Researcher: A valine on one strand of the target, a DUF3247 family protein from Rhodanobacteraceae, sits against the sheet of a 76-residue minibinder.

The target is: MGRIAEKVYTDPRDVARLERFVEELAINARVRVHTTSGVVEGVVMVTPTVQVFRDAADNEGINGTVKLEDARQPGWSGLVWLGDIERVEHLDSVTIGATRA

The starting binder is: DRFYRALRLLYREVVEQLEFILDQESDSVEILGYSISFSVDDSDGGLLIGTLDYTWKFKGVTYTHRQSFARWYRNR

Backbone model:
Amino acid sequence: MGRIAEKVYTDPRDVARLERFVEELAINARVRVHTTSGVVEGVVMVTPTVQVFRDAADNEGINGTVKLEDARQPGWSGLVWLGDIERVEHLDSVTIGATRA
Amino acid sequence: DRFYRALRLLYREVVEQLEFILDQESDSVEILGYSISFSVDDSDGGLLIGTLDYTWKFKGVTYTHRQSFARWYRNR
């Protein structure tokens, strides 16, 4: 049994949308990810990548996951499907850049 | 010590992901190549980064991806 996802995408416009989220989810970034089922907040400890999955009807298509962790919740990890993301909010992107520049 | 422990855990995590990717090979997904690399950001918190690059083929289309993993090796 291969990798299973609830949704898979084959339309180039959908794949391009997923790839834009990949670009937004940089390693070690603290983010708030707004999804179709709610909000997940954490630090990107494993960056996402798009991969081939199969849905319940055995259709092949593209999706991906990102893994978030939160130091305030030890042992917790949030797995978010790229296809479920509506938008990504960066929470601390300004401070580090300003001090290094 | 803490650096070596963090590096060992990071290496294991990257290799486990690679093994998972290789195990997903099928009639429609072919793994063409891969490489693993590690780097250290010895700034304020001491961050180890592992990178998995891989190339795969799906329905005649070739994809190249980079996936990064991070672990802190000093107190954060």

Modeller: That is the target's Val52. Every structure and outcome here is computational, coming from prediction rather than from an assay.

Researcher: The first mutant changes the binder's glutamine 24 to phenylalanine. This loop glutamine only grazes target Arg3. Where does the mutant stand relative to the start?

Modeller: Ahead in predicted binding, so it becomes the running best. The ring lies against target Arg3, Val52, Phe53 and Arg54, while binder Glu25 and Ser26 gain hydrogen bonds to target Arg54 and Glu60, respectively. Burying the ring probably anchors the loop.

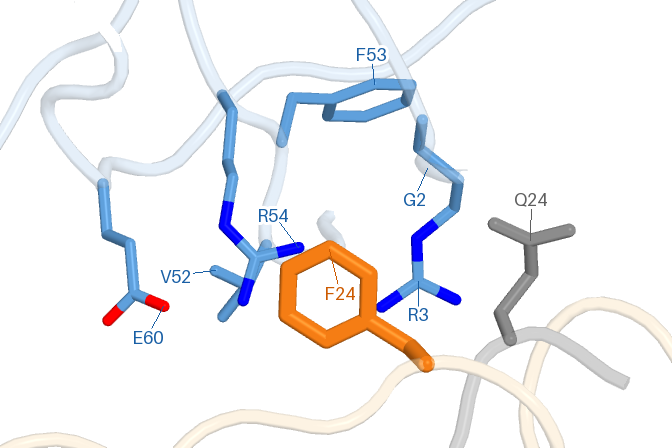
Glutamine 24 to phenylalanine, with the old side chain gray, the new one orange, and target residues including Arg3, Val52, Phe53 and Arg54 blue. Only one of the repeated predictions is pictured each time, with dashes for its possible hydrogen bonds; the discussion ignores those that don't recur across predictions.

Researcher: In the binder's second strand, Trp56 touches target Val50, Gln51, Val52 and Ile62. Is tryptophan 56 to phenylalanine likely to make the binder stickier?

Modeller: Yes, it is predicted to be stickier, and the substitution is kept. The smaller ring gives up Gln51 but holds the hydrophobic partners, perhaps fitting them more easily. Elsewhere, binder Trp72 gains target Met45, and binder Phe24 leaves target Arg3.

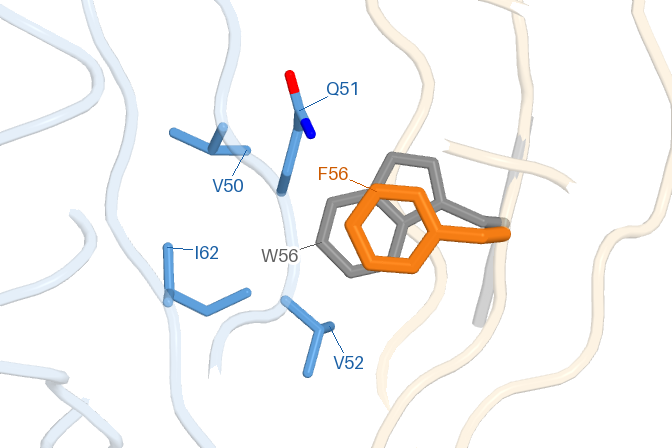
Tryptophan 56 to phenylalanine, beside target Val50, Gln51, Val52 and Ile62.

Researcher: Next come phenylalanine 24 to leucine, valine 29 to glutamate and arginine 66 to tyrosine. Phe24 touches target Gly2, Val52, Phe53 and Arg54; first-strand Val29 touches target Val52; third-strand Arg66 brushes target Thr47 and Pro48. Does stronger binding result?

Modeller: No, predicted binding weakens sharply. Leu24 finds no stable partner, Glu29 keeps Val52 and forms a salt bridge with target Arg3, and Tyr66 stays peripheral. Losing the ring and placing a charge beside a valine may both hurt.

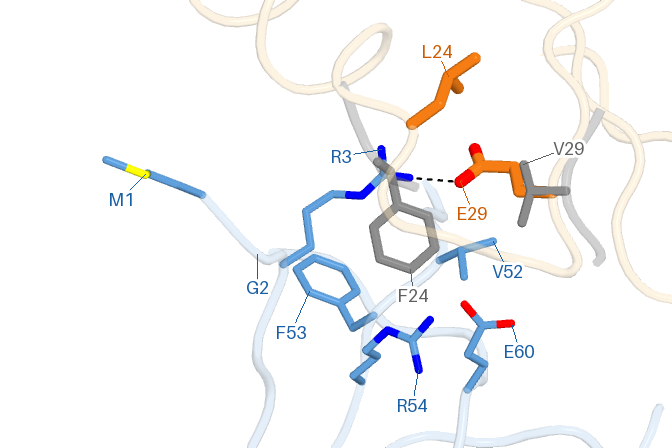
Phenylalanine 24 to leucine and valine 29 to glutamate, near target Arg3, Val52, Phe53 and Arg54.

Researcher: The binder's second-strand Phe58 rests on target Val52, Glu60, Gly61 and Ile62. Does phenylalanine 58 to isoleucine improve affinity?

Modeller: No, predicted affinity drops steeply. Isoleucine only skims Val52 and Ile62, and binder Phe24 loses much of its packing too. Being hydrophobic seems insufficient here without a ring's reach and flat face.

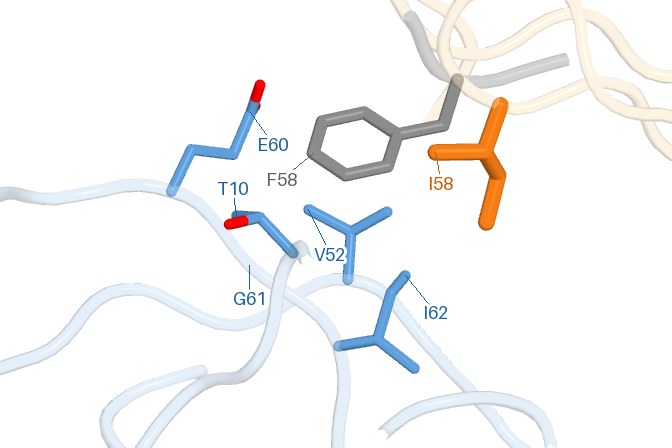
Phenylalanine 58 to isoleucine, beside target Val52, Glu60, Gly61 and Ile62.

Researcher: Phenylalanine 24 to serine removes the binder's ring from target Gly2, Val52, Phe53 and Arg54. Suppose I claim this binds better than the running best. Agree or disagree?

Modeller: Disagree; it is predicted to bind worse. Serine makes no lasting contact, and binder Glu25 loses its backbone hydrogen bond to target Arg54. A small polar group presumably cannot cover this patch.

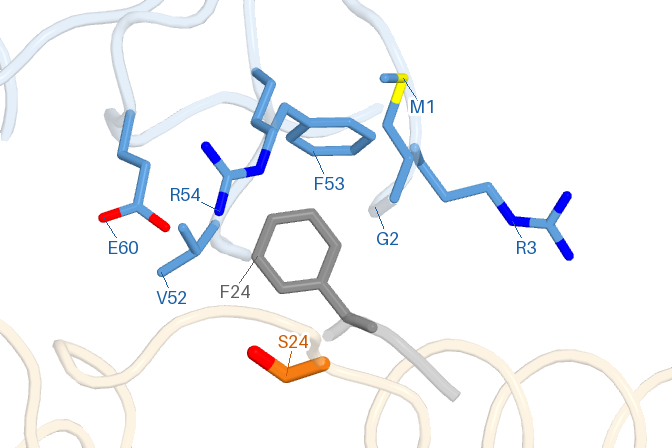
Phenylalanine 24 to serine, near target Gly2, Val52, Phe53 and Arg54.

Researcher: Now take serine 28 to asparagine, phenylalanine 58 to tyrosine and serine 68 to lysine. The binder's loop Ser28 hydrogen-bonds to target Glu60, which Phe58 also touches. Its third-strand Ser68 touches target Ile27 and pairs backbones with target Thr47. Where does this mutant stand?

Modeller: Ahead in the predictions, and all three substitutions carry forward. Asn28 and Lys68 preserve those contacts, while Tyr58 keeps most of the ring's packing and adds a hydrogen bond to Glu60. That bond may help, but no single substitution can take the credit.

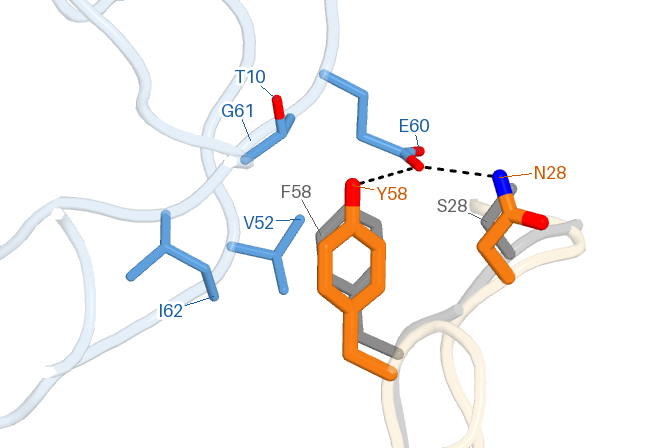
Phenylalanine 58 to tyrosine and serine 28 to asparagine, near target Val52, Glu60 and Ile62.

Researcher: Consider phenylalanine 24 to glutamine, leucine 48 to valine and lysine 68 to serine. Phe24 covers target Val52 through Arg54, second-strand Leu48 has no regular target partner, and Lys68 meets target Ile27 and Thr47. Is this likely to be stickier?

Modeller: No, it is expected to be less sticky. Gln24 merely grazes target Arg3 and Val52, and binder Glu25 loses its bond to Arg54. Contacts at positions 48 and 68 are unchanged, so the missing ring is the likeliest cause.

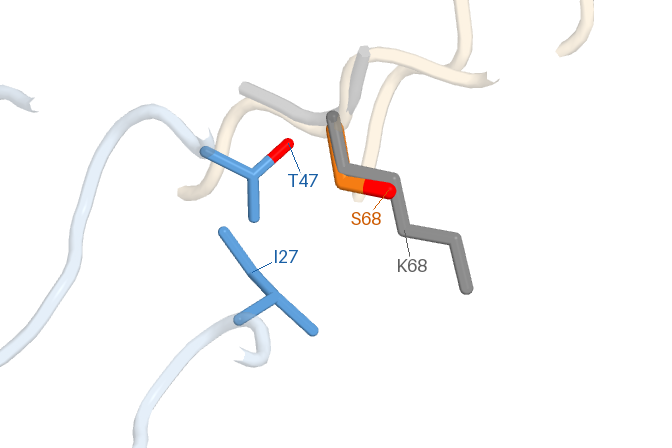
Lysine 68 to serine, beside target Ile27 and Thr47.

Researcher: Binder Val29 leans on target Val52. Does valine 29 to aspartate bring stronger binding than the running best?

Modeller: No, modelled binding weakens greatly. Aspartate gains a salt bridge with target Arg3 but abandons Val52. As with the glutamate mutant, the ion pair apparently fails to repay the cost of a charge at a hydrophobic position.

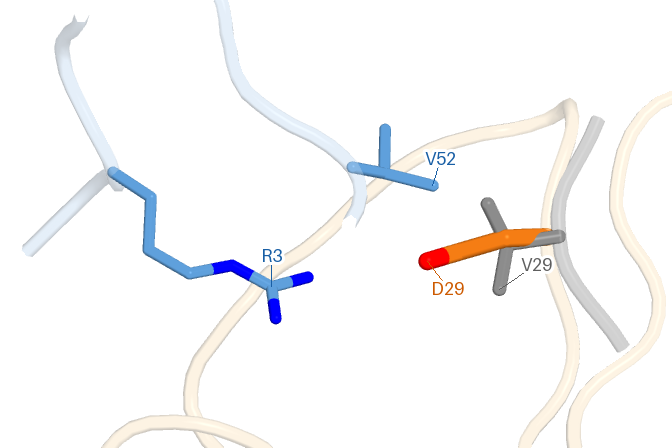
Valine 29 to aspartate, with target Arg3 and Val52.

Researcher: Another mutant combines phenylalanine 24 to glutamate, histidine 65 to glycine and lysine 68 to serine. Third-strand His65 touches target Thr49 and Val50, while Phe24 and Lys68 sit as before. Does affinity improve?

Modeller: No, computed affinity drops. Glu24 trades the ring's packing for a salt bridge with target Arg3, Gly65 hardly reaches Thr49, and Ser68 keeps the backbone pairing. Binder Glu13 also loses its salt bridge with target Lys67. The lost ring plausibly contributes, though it is not isolated here.

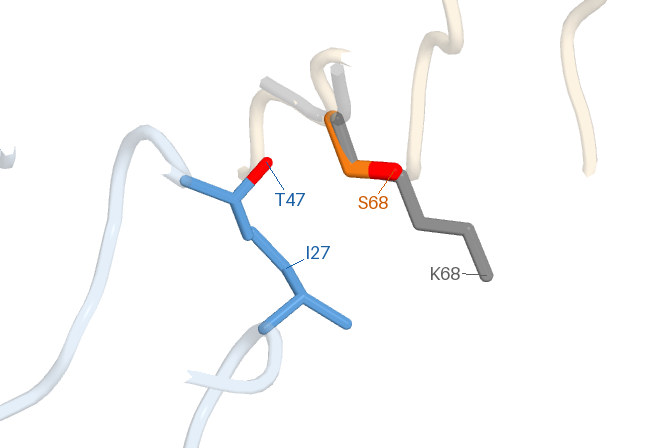
Lysine 68 to serine, next to target Ile27 and Thr47.

Researcher: Lysine 68 to isoleucine alters the binder residue facing target Ile27 and Thr47. My claim is that it binds better. Do you agree?

Modeller: I disagree; it is predicted to be about equal, so lysine stays. Isoleucine adds packing against Thr47 and retains the backbone hydrogen bonds, which probably matter more than the side chain.

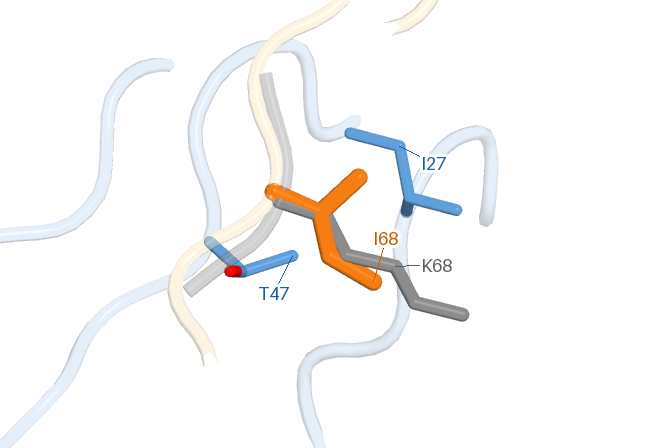
Lysine 68 to isoleucine, beside target Ile27 and Thr47.

Researcher: Next are phenylalanine 20 to histidine, tyrosine 58 to phenylalanine and histidine 65 to glycine. Phe20, in the binder's helix, touches target Met1, Gly2, Gln51 and Phe53. Tyr58 bonds to target Glu60, and His65 meets target Thr49 and Val50. How does this compare with the running best?

Modeller: It is predicted to be ahead and becomes the running best. His20 rests on target Arg3, Phe58 loses the hydrogen bond but regains target Gly61, and Gly65 skims Thr49. Binder Ile21 and Tyr63 pick up target Gln51 and Ile62, respectively. These contacts do not clearly explain the gain, but they suggest the hydroxyl at 58 is dispensable.

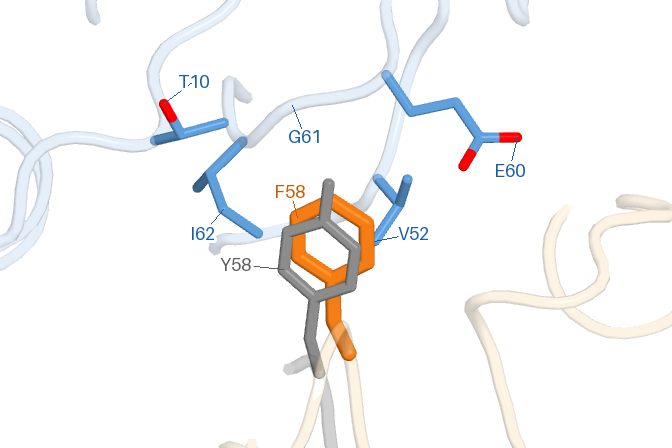
Tyrosine 58 to phenylalanine, beside target Val52, Glu60, Gly61 and Ile62.

Researcher: What about phenylalanine 24 to tryptophan, serine 26 to tryptophan and alanine 70 to methionine? Phe24 covers target Val52 through Arg54, and loop Ser26 bonds to target Glu60. Third-strand Ala70 touches target Ile27 and pairs backbones with target Met45. Is the mutant stickier?

Modeller: No, it is predicted to be far less sticky, and the binder shifts position. Trp24 moves to target Gln51, Trp26 exchanges Glu60 for Val52, and Met70 still touches Met45 but loses the backbone bond. The combined bulk probably cannot fit the earlier arrangement.

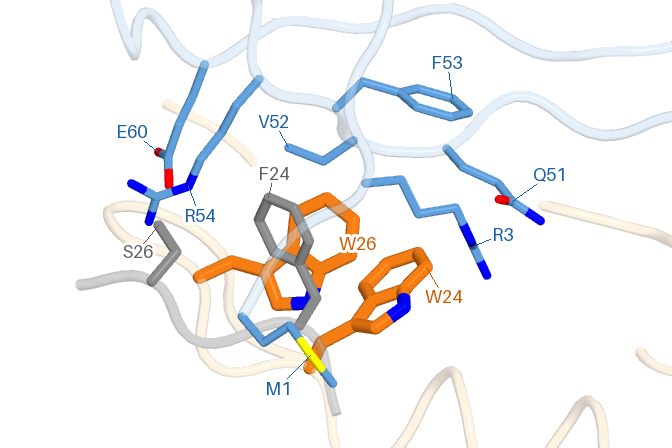
Phenylalanine 24 to tryptophan and serine 26 to tryptophan, near target Gln51, Val52, Arg54 and Glu60.

Researcher: Take phenylalanine 24 to aspartate, glutamine 67 to tyrosine and lysine 68 to serine. Third-strand Gln67 touches target Val46 and Thr49 and bonds to the backbone of target Thr47; Phe24 and Lys68 have their usual partners. Does binding strengthen?

Modeller: No, predicted binding is much weaker. Asp24 swaps packing for a salt bridge with target Arg3. Tyr67 bonds to target Gln51 but loses Val46 and Thr47, while Ser68 preserves the backbone pairing. The losses at 24 and 67 may add up.

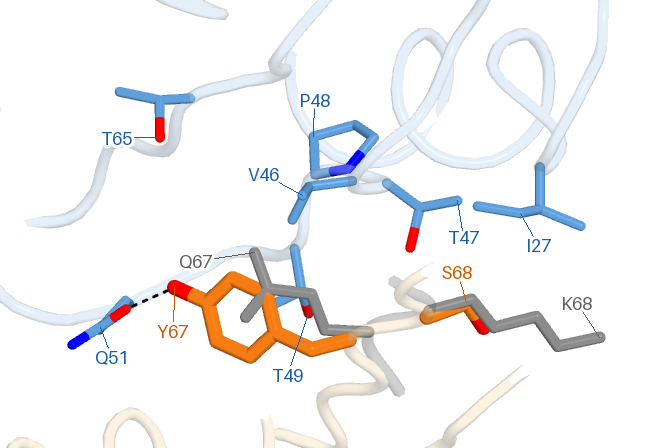
Lysine 68 to serine and glutamine 67 to tyrosine, near target Ile27, Val46, Thr47, Thr49 and Gln51.

Researcher: Binder Phe58 again lies on target Val52, Glu60, Gly61 and Ile62. Does phenylalanine 58 to lysine improve affinity?

Modeller: No, expected affinity falls heavily. No reliable bound arrangement emerges, so the new contacts are unknown. Despite the nearby glutamate, a flexible charged chain seems a poor replacement for a ring.

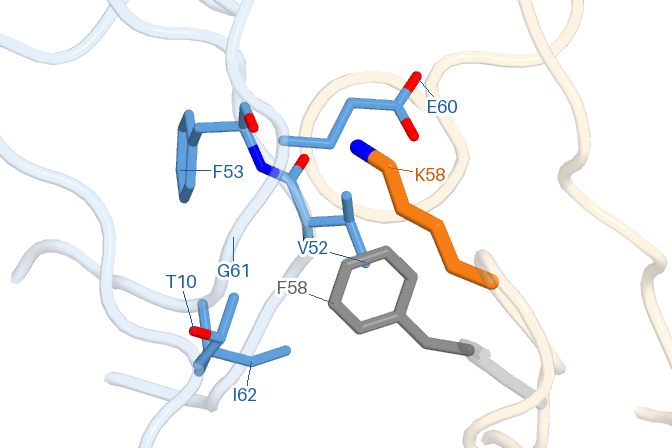
Phenylalanine 58 to lysine, overlaid on the earlier design's pose, near target Val52, Glu60 and Ile62.

Researcher: Binder Lys68 still contacts target Ile27 and Thr47. I claim lysine 68 to leucine makes a better binder. Agree or disagree?

Modeller: Disagree; modelled binding is about equal, and lysine remains. Leucine keeps the same contacts, though binder Tyr54 loses a hydrogen bond to target Thr49. Again, position 68 appears to work mainly through its backbone.

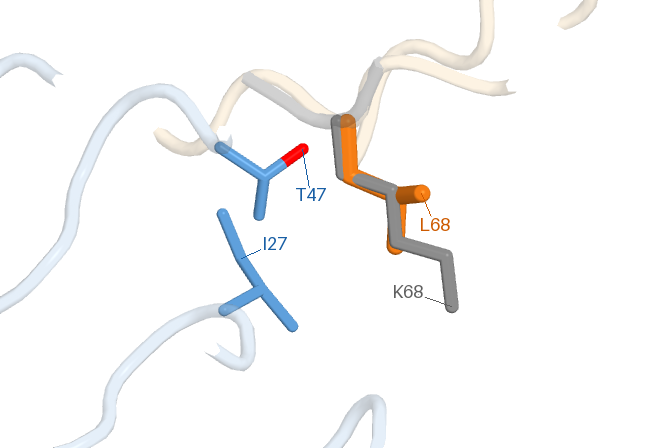
Lysine 68 to leucine, beside target Ile27 and Thr47.

Researcher: The binder's third-strand Trp72 now only brushes target Asn28 and Met45. Where does tryptophan 72 to histidine stand?

Modeller: Level with the running best in predicted binding, so it is not adopted. Histidine just grazes Met45, suggesting that neither ring contributes much.

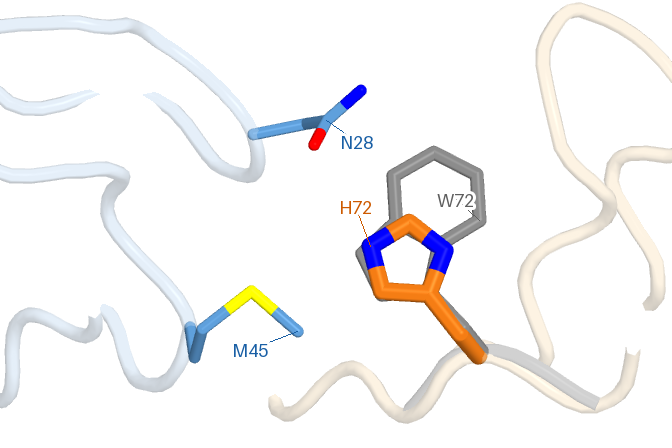
Tryptophan 72 to histidine, near target Asn28 and Met45.

Researcher: Which design is best overall?

Modeller: The one carrying phenylalanine 20 to histidine, glutamine 24 to phenylalanine, serine 28 to asparagine, tryptophan 56 to phenylalanine, histidine 65 to glycine and serine 68 to lysine. It is predicted to bind far better than the start, with a confidently modelled interface.

Its sequence is: DRFYRALRLLYREVVEQLEHILDFESDNVEILGYSISFSVDDSDGGLLIGTLDYTFKFKGVTYTGRQKFARWYRNR

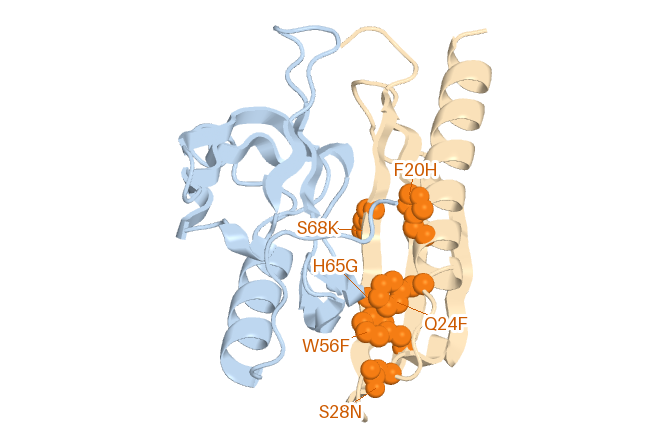
The final complex, with the target pale blue, the binder pale orange and side chains that differ from the start as orange spheres.

Researcher: What does this target want from a binder?

Modeller: The predictions favor hydrophobic cover around target Val52: phenylalanine at binder positions 24 and 56, valine at 29, and phenylalanine or tyrosine at 58. Beside that cluster, the best design has small polar residues at 26 and 28 bonding to target Glu60. Its Gln67 bonds to target Thr47, and its backbone at 68 and 70 pairs with target Thr47 and Met45. Binder position 68 accepts lysine, isoleucine or leucine, and 72 tolerates histidine.

The predictions argue against removing the rings at binder positions 24 and 58, trading packing at 24 or 29 for a salt bridge with target Arg3, and enlarging 24, 26 and 70 together.